# A helical minibinder for a phage tail tube protein

The target is a phage tail tube protein from Negativicutes.

Target sequence: MSGTPVDGVDFLISVNTGTSDLPAYKILGGQRSATFKRQADEIDASSKTSEGWKDTIPGLRSWGIDADALVLEGDEAYAKLDECYMNRTPVDIKYTRKDGSFWTGKATITDLSESSPHNDVATYTLTLSGIGKPVRTEAEIAGEEDNA

Starting binder: HSEEEEEEAARLARILRAKIRRLEEEMAELRERLREQARAYGRGSVQYELLMEAYEFFERNRDRARERLRAL

The two are predicted to dock like this:
């Protein structure tokens, strides 16, 4: 794929450190890069259609996030990720685009790996596997909600 | 022992200086992202506020490392 490079830092990932009823999304304070992935399985239906020709239909869709970050003191989002990973509980994720639109969804943490170089800041990598369908919220238009 | 204390302090100082250097590099990258976001969407945009929050996390960590270095 040629053209303008995709910059993973165009997204900001936030983690819900509160409850579902009273959410408190906190950014990953040390985040450096992130990749939002969406994939669909391919179902081979070739035996149903024609001799020797491959025929496919779309299967289940999935989403996920890969990210890397520095471990910073006072990072509530990292603390929540660590807690959820250790307890094997899902985490609520928001990722926000430059225009203010965002996706929210529930995910499992499938990788949370630290690297602690001797004379540098510790880093971690994060892999999130989405649970069900993510929800898109459009960007707010400044001033519109205050016209009452 | 005084000699051992001085060697440990020198070792910690090297670690802290490296940490400060790394944090300042990340802050410089975030400052550039903040400028781009302000230009494209304004300083009142949601993403600008989030980037500023990230910058402040780095800044607090850098300042804390600087304080520890000064105490050596």
């Amino acid at each position: 794929m040629s053209g303008t490079p995709v910059d993973g830092v165009d997204f900001l990932i936030s983690v819900n450190t509160g409850t579902s009823d009273l959410p408190a999304y906190k950014i990953l304070g040390g985040q450096r890069s992130a990749t939002f992935k969406r994939q669909a399985d391919e179902i081979d239906a070739s035996s149903k259609t024609s001799e020797g020709w491959k025929d496919t239909i779309p299967g289940l869709r999935s989403w996920g996030i890969d990210a890397d970050a520095l471990v910073l003191e006072g990072d509530e989002a990292y603390a929540k990720l660590d807690e959820c990973y250790m307890n094997r509980t899902p985490v609520d994720i928001k990722y926000t685009r430059k225009d203010g639109s965002f996706w929210t969804g529930k995910a499992t943490i499938t990788d949370l790996s630290e690297s602690s170089p001797h004379n540098d800041v510790a880093t971690y990598t994060l892999t999130l596997s989405g649970i069900g369908k993510p929800v898109r919220t459009e960007a707010e238009i400044a001033g519109e909600e205050d016209n009452a | 022992h005084s000699e051992e204390e001085e060697e440990e302090a020198a070792r910690l100082a090297r670690i802290l200086r490296a940490k400060i250097r790394r944090l300042e590099e990340e802050m410089a990258e975030l400052r550039e992202r903040l400028r781009e976001q302000a230009r494209a969407y304004g300083r009142g945009s949601v993403q600008y506020e989030l980037l500023m929050e990230a910058y402040e996390f780095f800044e607090r960590n850098r300042d804390r490392a600087r304080e520890r270095l000064r105490a050596l």

All structures and changes in binding described here come from computation, not from measurement.

## Helix 2 and the loop around target Glu73

The first mutant carries Phe57→Gln in the binder's helix 2, where the phenyl ring lies against target Gly29, Leu72, Gly74 and Asp75. According to the prediction, the swap makes the binder better at holding the target. Gln57 keeps only the Asp75 contact, while binder Ala54 reaches Gly29 and binder Gln47 adds a hydrogen bond to the backbone of Arg97. A smaller, polar side chain may suit the acidic neighbor and let the helix settle. This mutant becomes the baseline, the best design so far, on which new swaps are made.

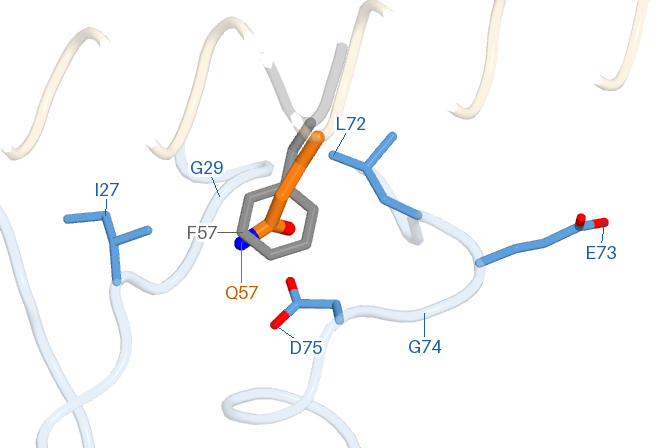
Phe57→Gln near target Gly29, Leu72 and Asp75, with the old side chain gray, the new one orange and target residues blue. The close-ups each come from a single predicted structure, whose polar contacts are dashed; the text goes by what most predictions agree on, which may be fewer bonds.

Arg68→Lys changes a helix 2 residue that forms a salt bridge with target Glu73. Introduced into the baseline, it produces no net change in predicted binding. Lysine makes the same bridge, so either positive group seems to serve. The baseline keeps Arg68.

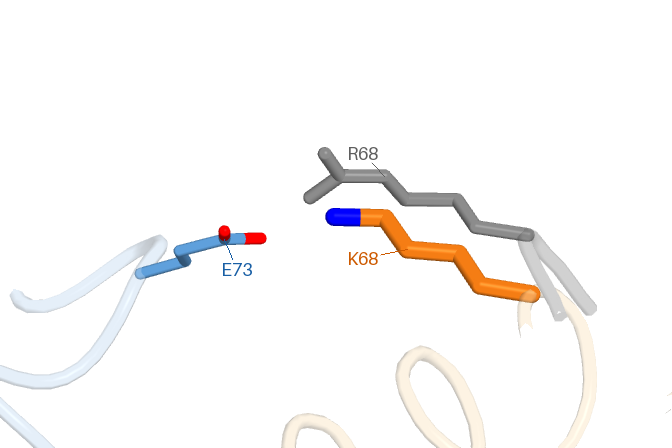
Arg68→Lys beside target Glu73.

## Helix 1 and the loops at target Lys98 and Asn119

Tyr41→Phe removes the hydroxyl from a binder ring resting against target Lys98 and Asp99. The swap leaves the modelled hold as it was. Phenylalanine touches the same residues, which suggests that the hydroxyl adds little. Tyr41 stays.

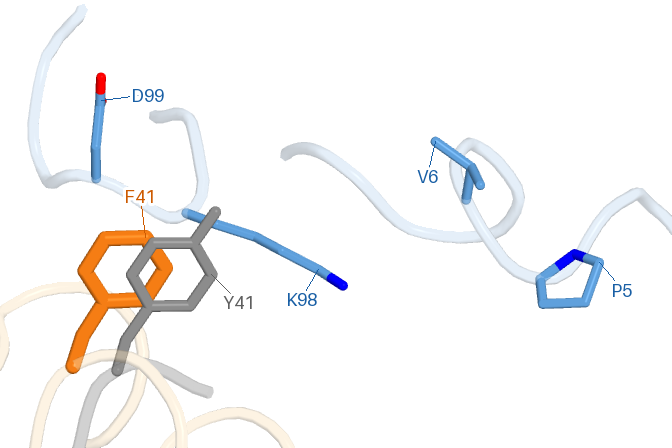
Tyr41→Phe with target Lys98 and Asp99.

Ala18→Arg lengthens a binder side chain that touches target Asn119. By the prediction, the binder is no better or worse at holding the target. Arginine hydrogen-bonds to the Asn119 backbone and reaches Asp120, but the cost of ordering and dehydrating a long, charged side chain may cancel the benefit. Ala18 is retained.

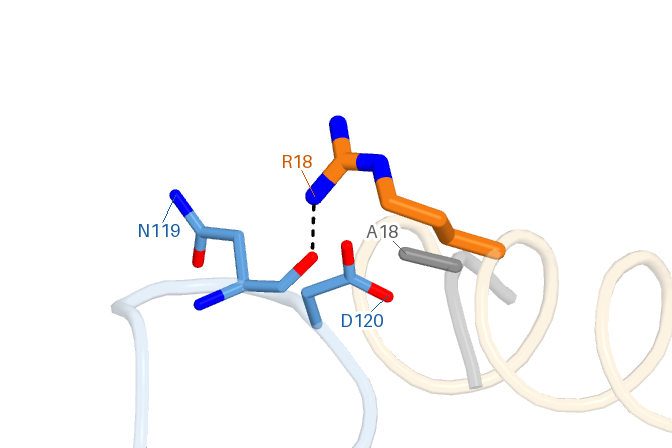
Ala18→Arg beside target Asn119 and Asp120.

## Both helices and the surface around target Leu72

The next mutant combines Tyr41→His, Phe58→Trp and Arg64→Glu. In the baseline, Tyr41 meets target Lys98 and Asp99, Phe58 covers Gly30 and Leu72, and Arg64 forms a salt bridge with Glu73. Together the swaps produce a large loss in predicted binding. The binder cannot be placed reliably, so its new contacts are unknown. Tryptophan may crowd the surface and glutamate may repel Glu73, but no single swap can be blamed. The baseline stands.

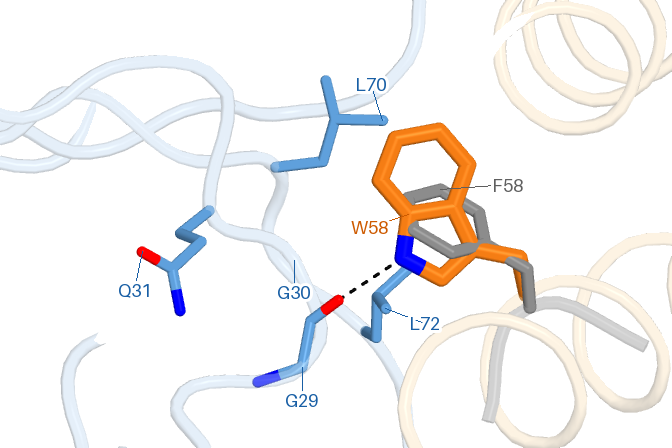
Phe58→Trp, one of this mutant's swaps, near target Gly30, Leu70 and Leu72.

Phe58→Ser, made alone, removes the binder ring that covers target Gly30 and Leu72. It leaves the computed hold looser. Serine only grazes Leu72. Farther along the helix, binder Ala54 leaves Gly29, and Gln47 loses its hydrogen bonds to the backbone of Thr96 and Arg97. In this baseline, the ring probably helps seat helix 2, so Phe58 is kept.

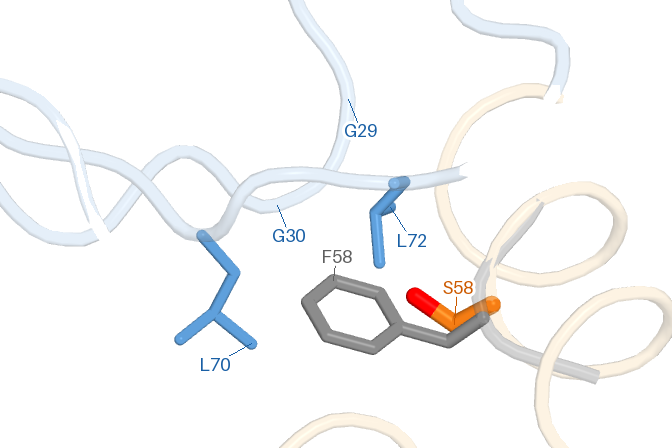
Phe58→Ser with target Gly29, Gly30, Leu70 and Leu72.

Arg33→Phe, Gln47→Met and Asn61→Arg come as a set. Binder Arg33 just brushes target Leu12. Gln47 hydrogen-bonds to the backbone of Asp10, Thr96 and Arg97 and touches Leu12 and Lys98, while Asn61 lies against Leu72 and bonds to the Glu73 backbone. The prediction makes this binder far worse at holding the target, and gives no trustworthy arrangement of the complex. Methionine cannot reproduce glutamine's hydrogen bonds, and arginine may be too long at 61, though the effects cannot be separated. None is carried forward.

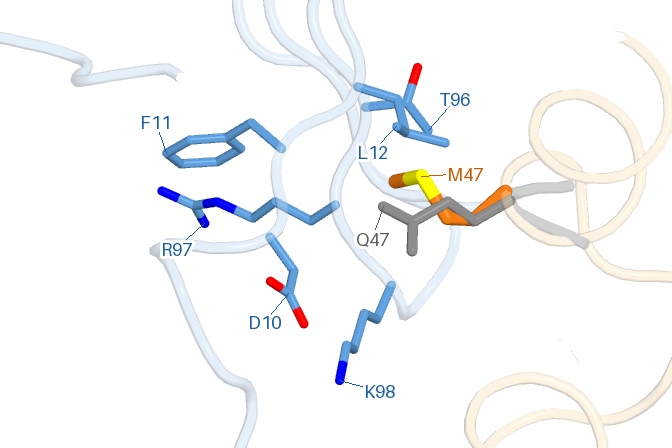
Gln47→Met laid onto the baseline's pose, among target Asp10, Leu12, Thr96, Arg97 and Lys98.

Another mutant joins Lys19→Asp, Phe58→Val and Arg68→His. The original binder residues contact, respectively, target Val121, the Gly30 and Leu72 patch, and Glu73. Introduced into the baseline, the swaps produce a large loss in modelled binding. The binder's position is again uncertain. Plausibly, aspartate is unwelcome near target Asp120, valine covers less surface, and mostly neutral histidine pairs poorly with Glu73. The set is dropped.

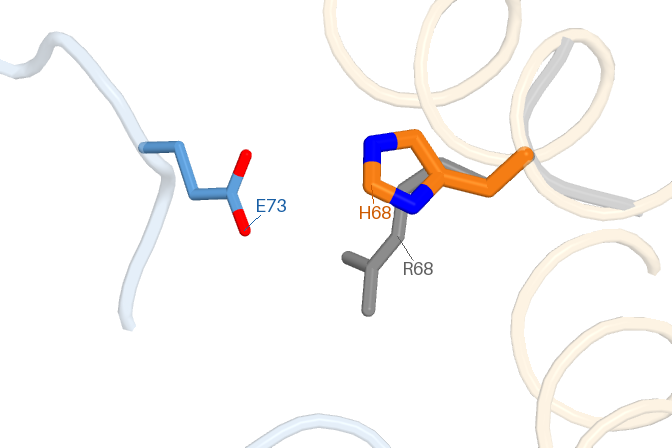
Arg68→His laid onto the baseline's pose, beside target Glu73.

Glu53→Asp, Phe58→Met and Asn61→Ser all fall in helix 2. Glu53 leans on target Ile27, Phe58 covers Gly30 and Leu72, and Asn61 bonds to the Glu73 backbone. The combination leaves the predicted hold looser. Methionine preserves the ring's contacts, but Asp53 and Ser61 hardly reach their partners. New backbone hydrogen bonds, from binder Arg33 to Val9 and Gln57 to Ile27, evidently do not compensate. The shortened side chains may be responsible, although neither is tested alone. The baseline is unchanged.

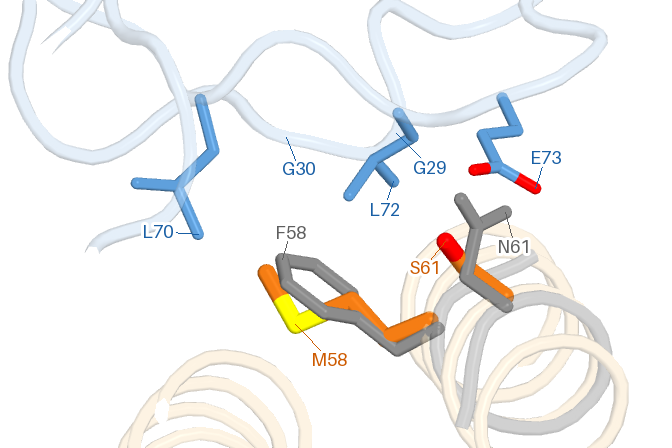
Phe58→Met and Asn61→Ser near target Gly30, Leu72 and Glu73.

Arg64→Gln removes the charge from a binder residue paired with target Glu73. According to the prediction, the binder holds the target no better or worse. Glutamine makes only glancing contact, so this salt bridge appears dispensable, perhaps because binder Arg68 also pairs with Glu73. Arg64 stays.

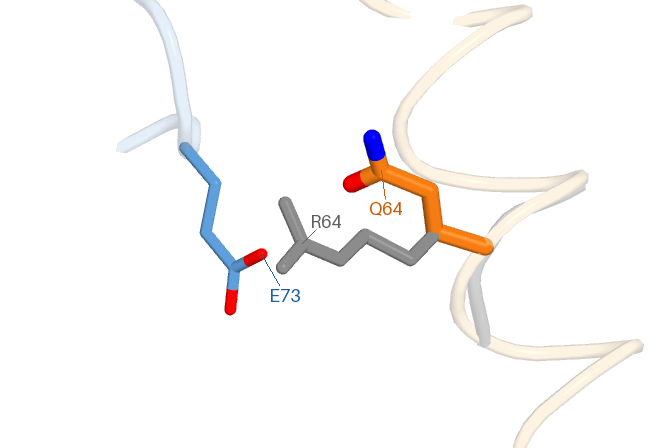
Arg64→Gln beside target Glu73.

## The surface around target Leu12 and Gly29

Gln47→Tyr replaces the helix 2 amide that bonds to the backbone of target Asp10, Thr96 and Arg97 and touches Leu12 and Lys98. In the baseline, it produces a gain in predicted binding. Tyrosine keeps only the hydrogen bond to Asp10, but nestles against Asp10, Phe11, Leu12, Thr96, Arg97 and Lys98. A broad, rigid ring with a polar tip probably fills this site better than a flexible amide. This mutant becomes the baseline.

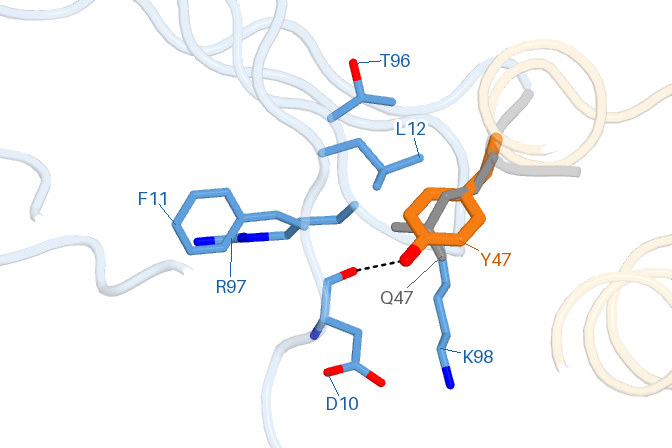
Gln47→Tyr among target Asp10, Phe11, Leu12, Thr96, Arg97 and Lys98.

Glu26→Phe in helix 1 comes with Ala54→Lys and Phe58→Thr in helix 2. Beforehand, Glu26 touches target Leu70, Ala54 touches Gly29, and Phe58 covers Gly30, Leu70 and Leu72. The swaps leave the modelled hold tighter.

Phe26 now lies across target Gly30, Arg32 and Leu70, while Thr58 only skims Gly29 and Leu72. Lys54 runs along Leu12, Ile27 and Gly29 and hydrogen-bonds to the backbone of Leu28, Gly29 and Gln31. Binder Lys19 loses a salt bridge to Glu73, and Glu53 a hydrogen bond to Ile27. The new ring may take over part of Phe58's job, which would explain why a small residue at 58 is tolerated here when serine alone was not. The credit belongs to the set, and all three swaps enter the baseline.

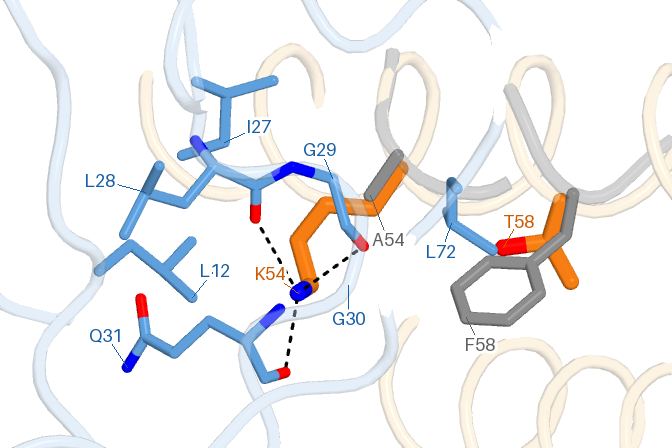
Ala54→Lys and Phe58→Thr with target Leu12, Ile27 through Gln31, and Leu72.

Val46→Pro alters a helix 2 residue with no lasting target contact. The prediction makes the binder no better or worse at holding the target. Proline touches target Gly100, apparently too peripheral a contact to matter. Val46 is kept.

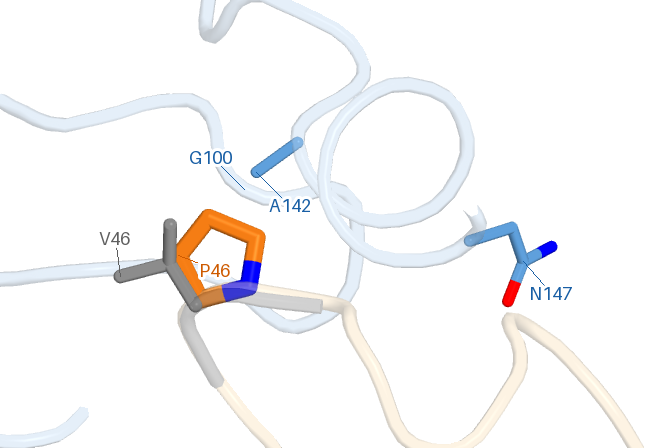
Val46→Pro near target Gly100, Ala142 and Asn147.

Lys54→Arg keeps the charge of the binder residue that lies along target Leu12 and Ile27 and bonds to the backbone of Leu28, Gly29 and Gln31. Introduced into the baseline, it produces a loss in computed binding. Arginine still bonds to Gly29 and Gln31, adding a bond to the Gln31 side chain, but loses Leu12, Ile27 and Leu28. Lysine's compact ammonium tip probably fits this ring of backbone oxygens better than a flat guanidinium group. Lys54 stays.

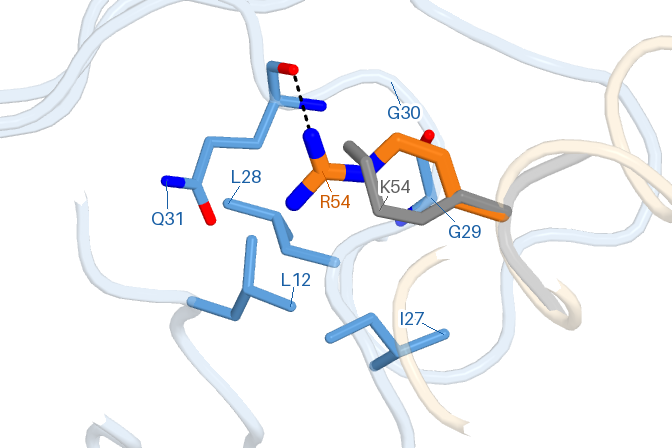
Lys54→Arg with target Leu12 and Ile27 through Gln31.

## The edges of the interface

Arg64→Leu puts a nonpolar side chain where the binder forms a salt bridge with target Glu73. It leaves the predicted hold as it was. Like glutamine, leucine scarcely reaches Glu73, again suggesting that this bridge is optional. The baseline keeps Arg64.

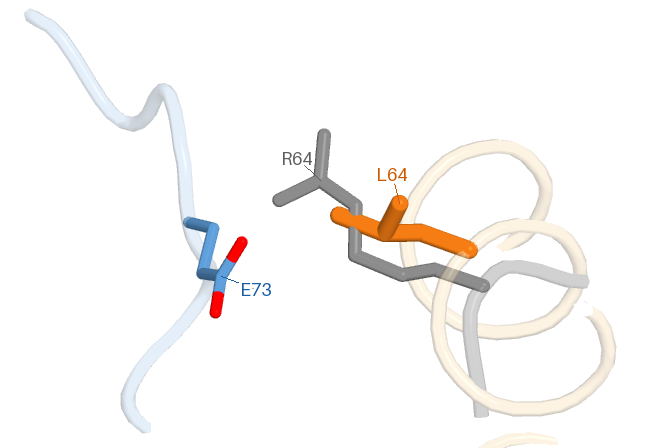
Arg64→Leu beside target Glu73.

Leu12→Met changes the binder's own Leu12, a helix 1 residue that makes no consistent contact with the target. According to the prediction, the binder is no better or worse at holding on. Methionine also stays clear of the target, which likely explains the indifference. The swap is not adopted.

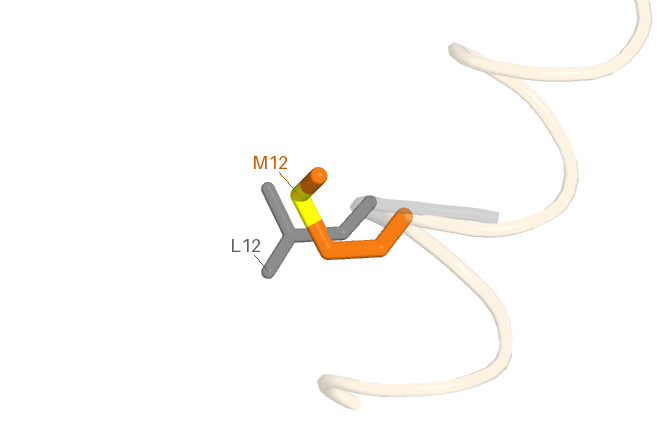
Leu12→Met in the binder, with no target residue close enough to be drawn.

## What the target wants from a binder

The best design overall carries Glu26→Phe, Gln47→Tyr, Ala54→Lys, Phe57→Gln and Phe58→Thr. It is predicted to bind far better than the starting design, and its interface is modelled with confidence.

Final binder: HSEEEEEEAARLARILRAKIRRLEEFMAELRERLREQARAYGRGSVYYELLMEKYEQTERNRDRARERLRAL

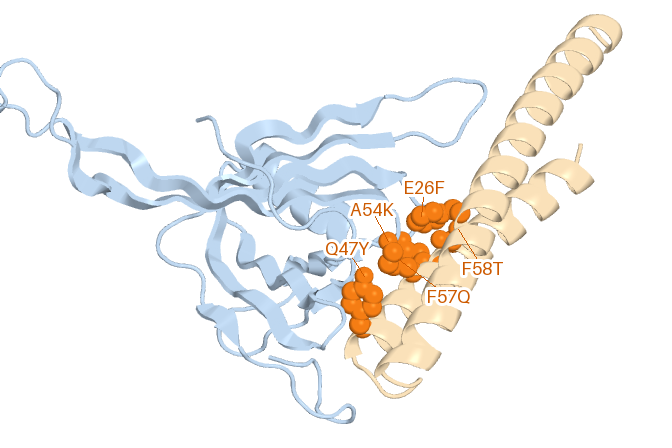
The final complex, with the target pale blue, the binder pale orange and the side chains that differ from the start as orange spheres.

The predictions favor an interface built around helix 2. Binder position 47 prefers tyrosine, whose ring fills the site between target Leu12 and Lys98 while bonding to the Asp10 backbone. Position 54 prefers lysine to arginine against the backbone loop from target Leu28 to Gln31, and position 57 prefers glutamine to phenylalanine. The patch at target Gly30 and Leu70 seems to want nonpolar cover, supplied first by binder Phe58 and later by Phe26, alongside Lys54 and Thr58.

Other modelled contacts are less well tested. Binder Leu50 and Leu51 cover target Leu12, Lys19, Arg22 and Leu23 surround target Val121, and Asn61 bonds to the Glu73 backbone. Either tyrosine or phenylalanine serves at 41, and either arginine or lysine at 68. Binder positions 12, 18, 46 and 64 tolerate the single swaps tried.

The predictions argue against shrinking Phe58 with nothing to take its place, and against treating lysine and arginine as interchangeable at 54. More tentatively, since the evidence comes from combined swaps, they discourage replacing Asn61 or putting acidic side chains near target Glu73 and Asp120. Overall, they favor side chains that fit the target's surface closely and meet its exposed backbone.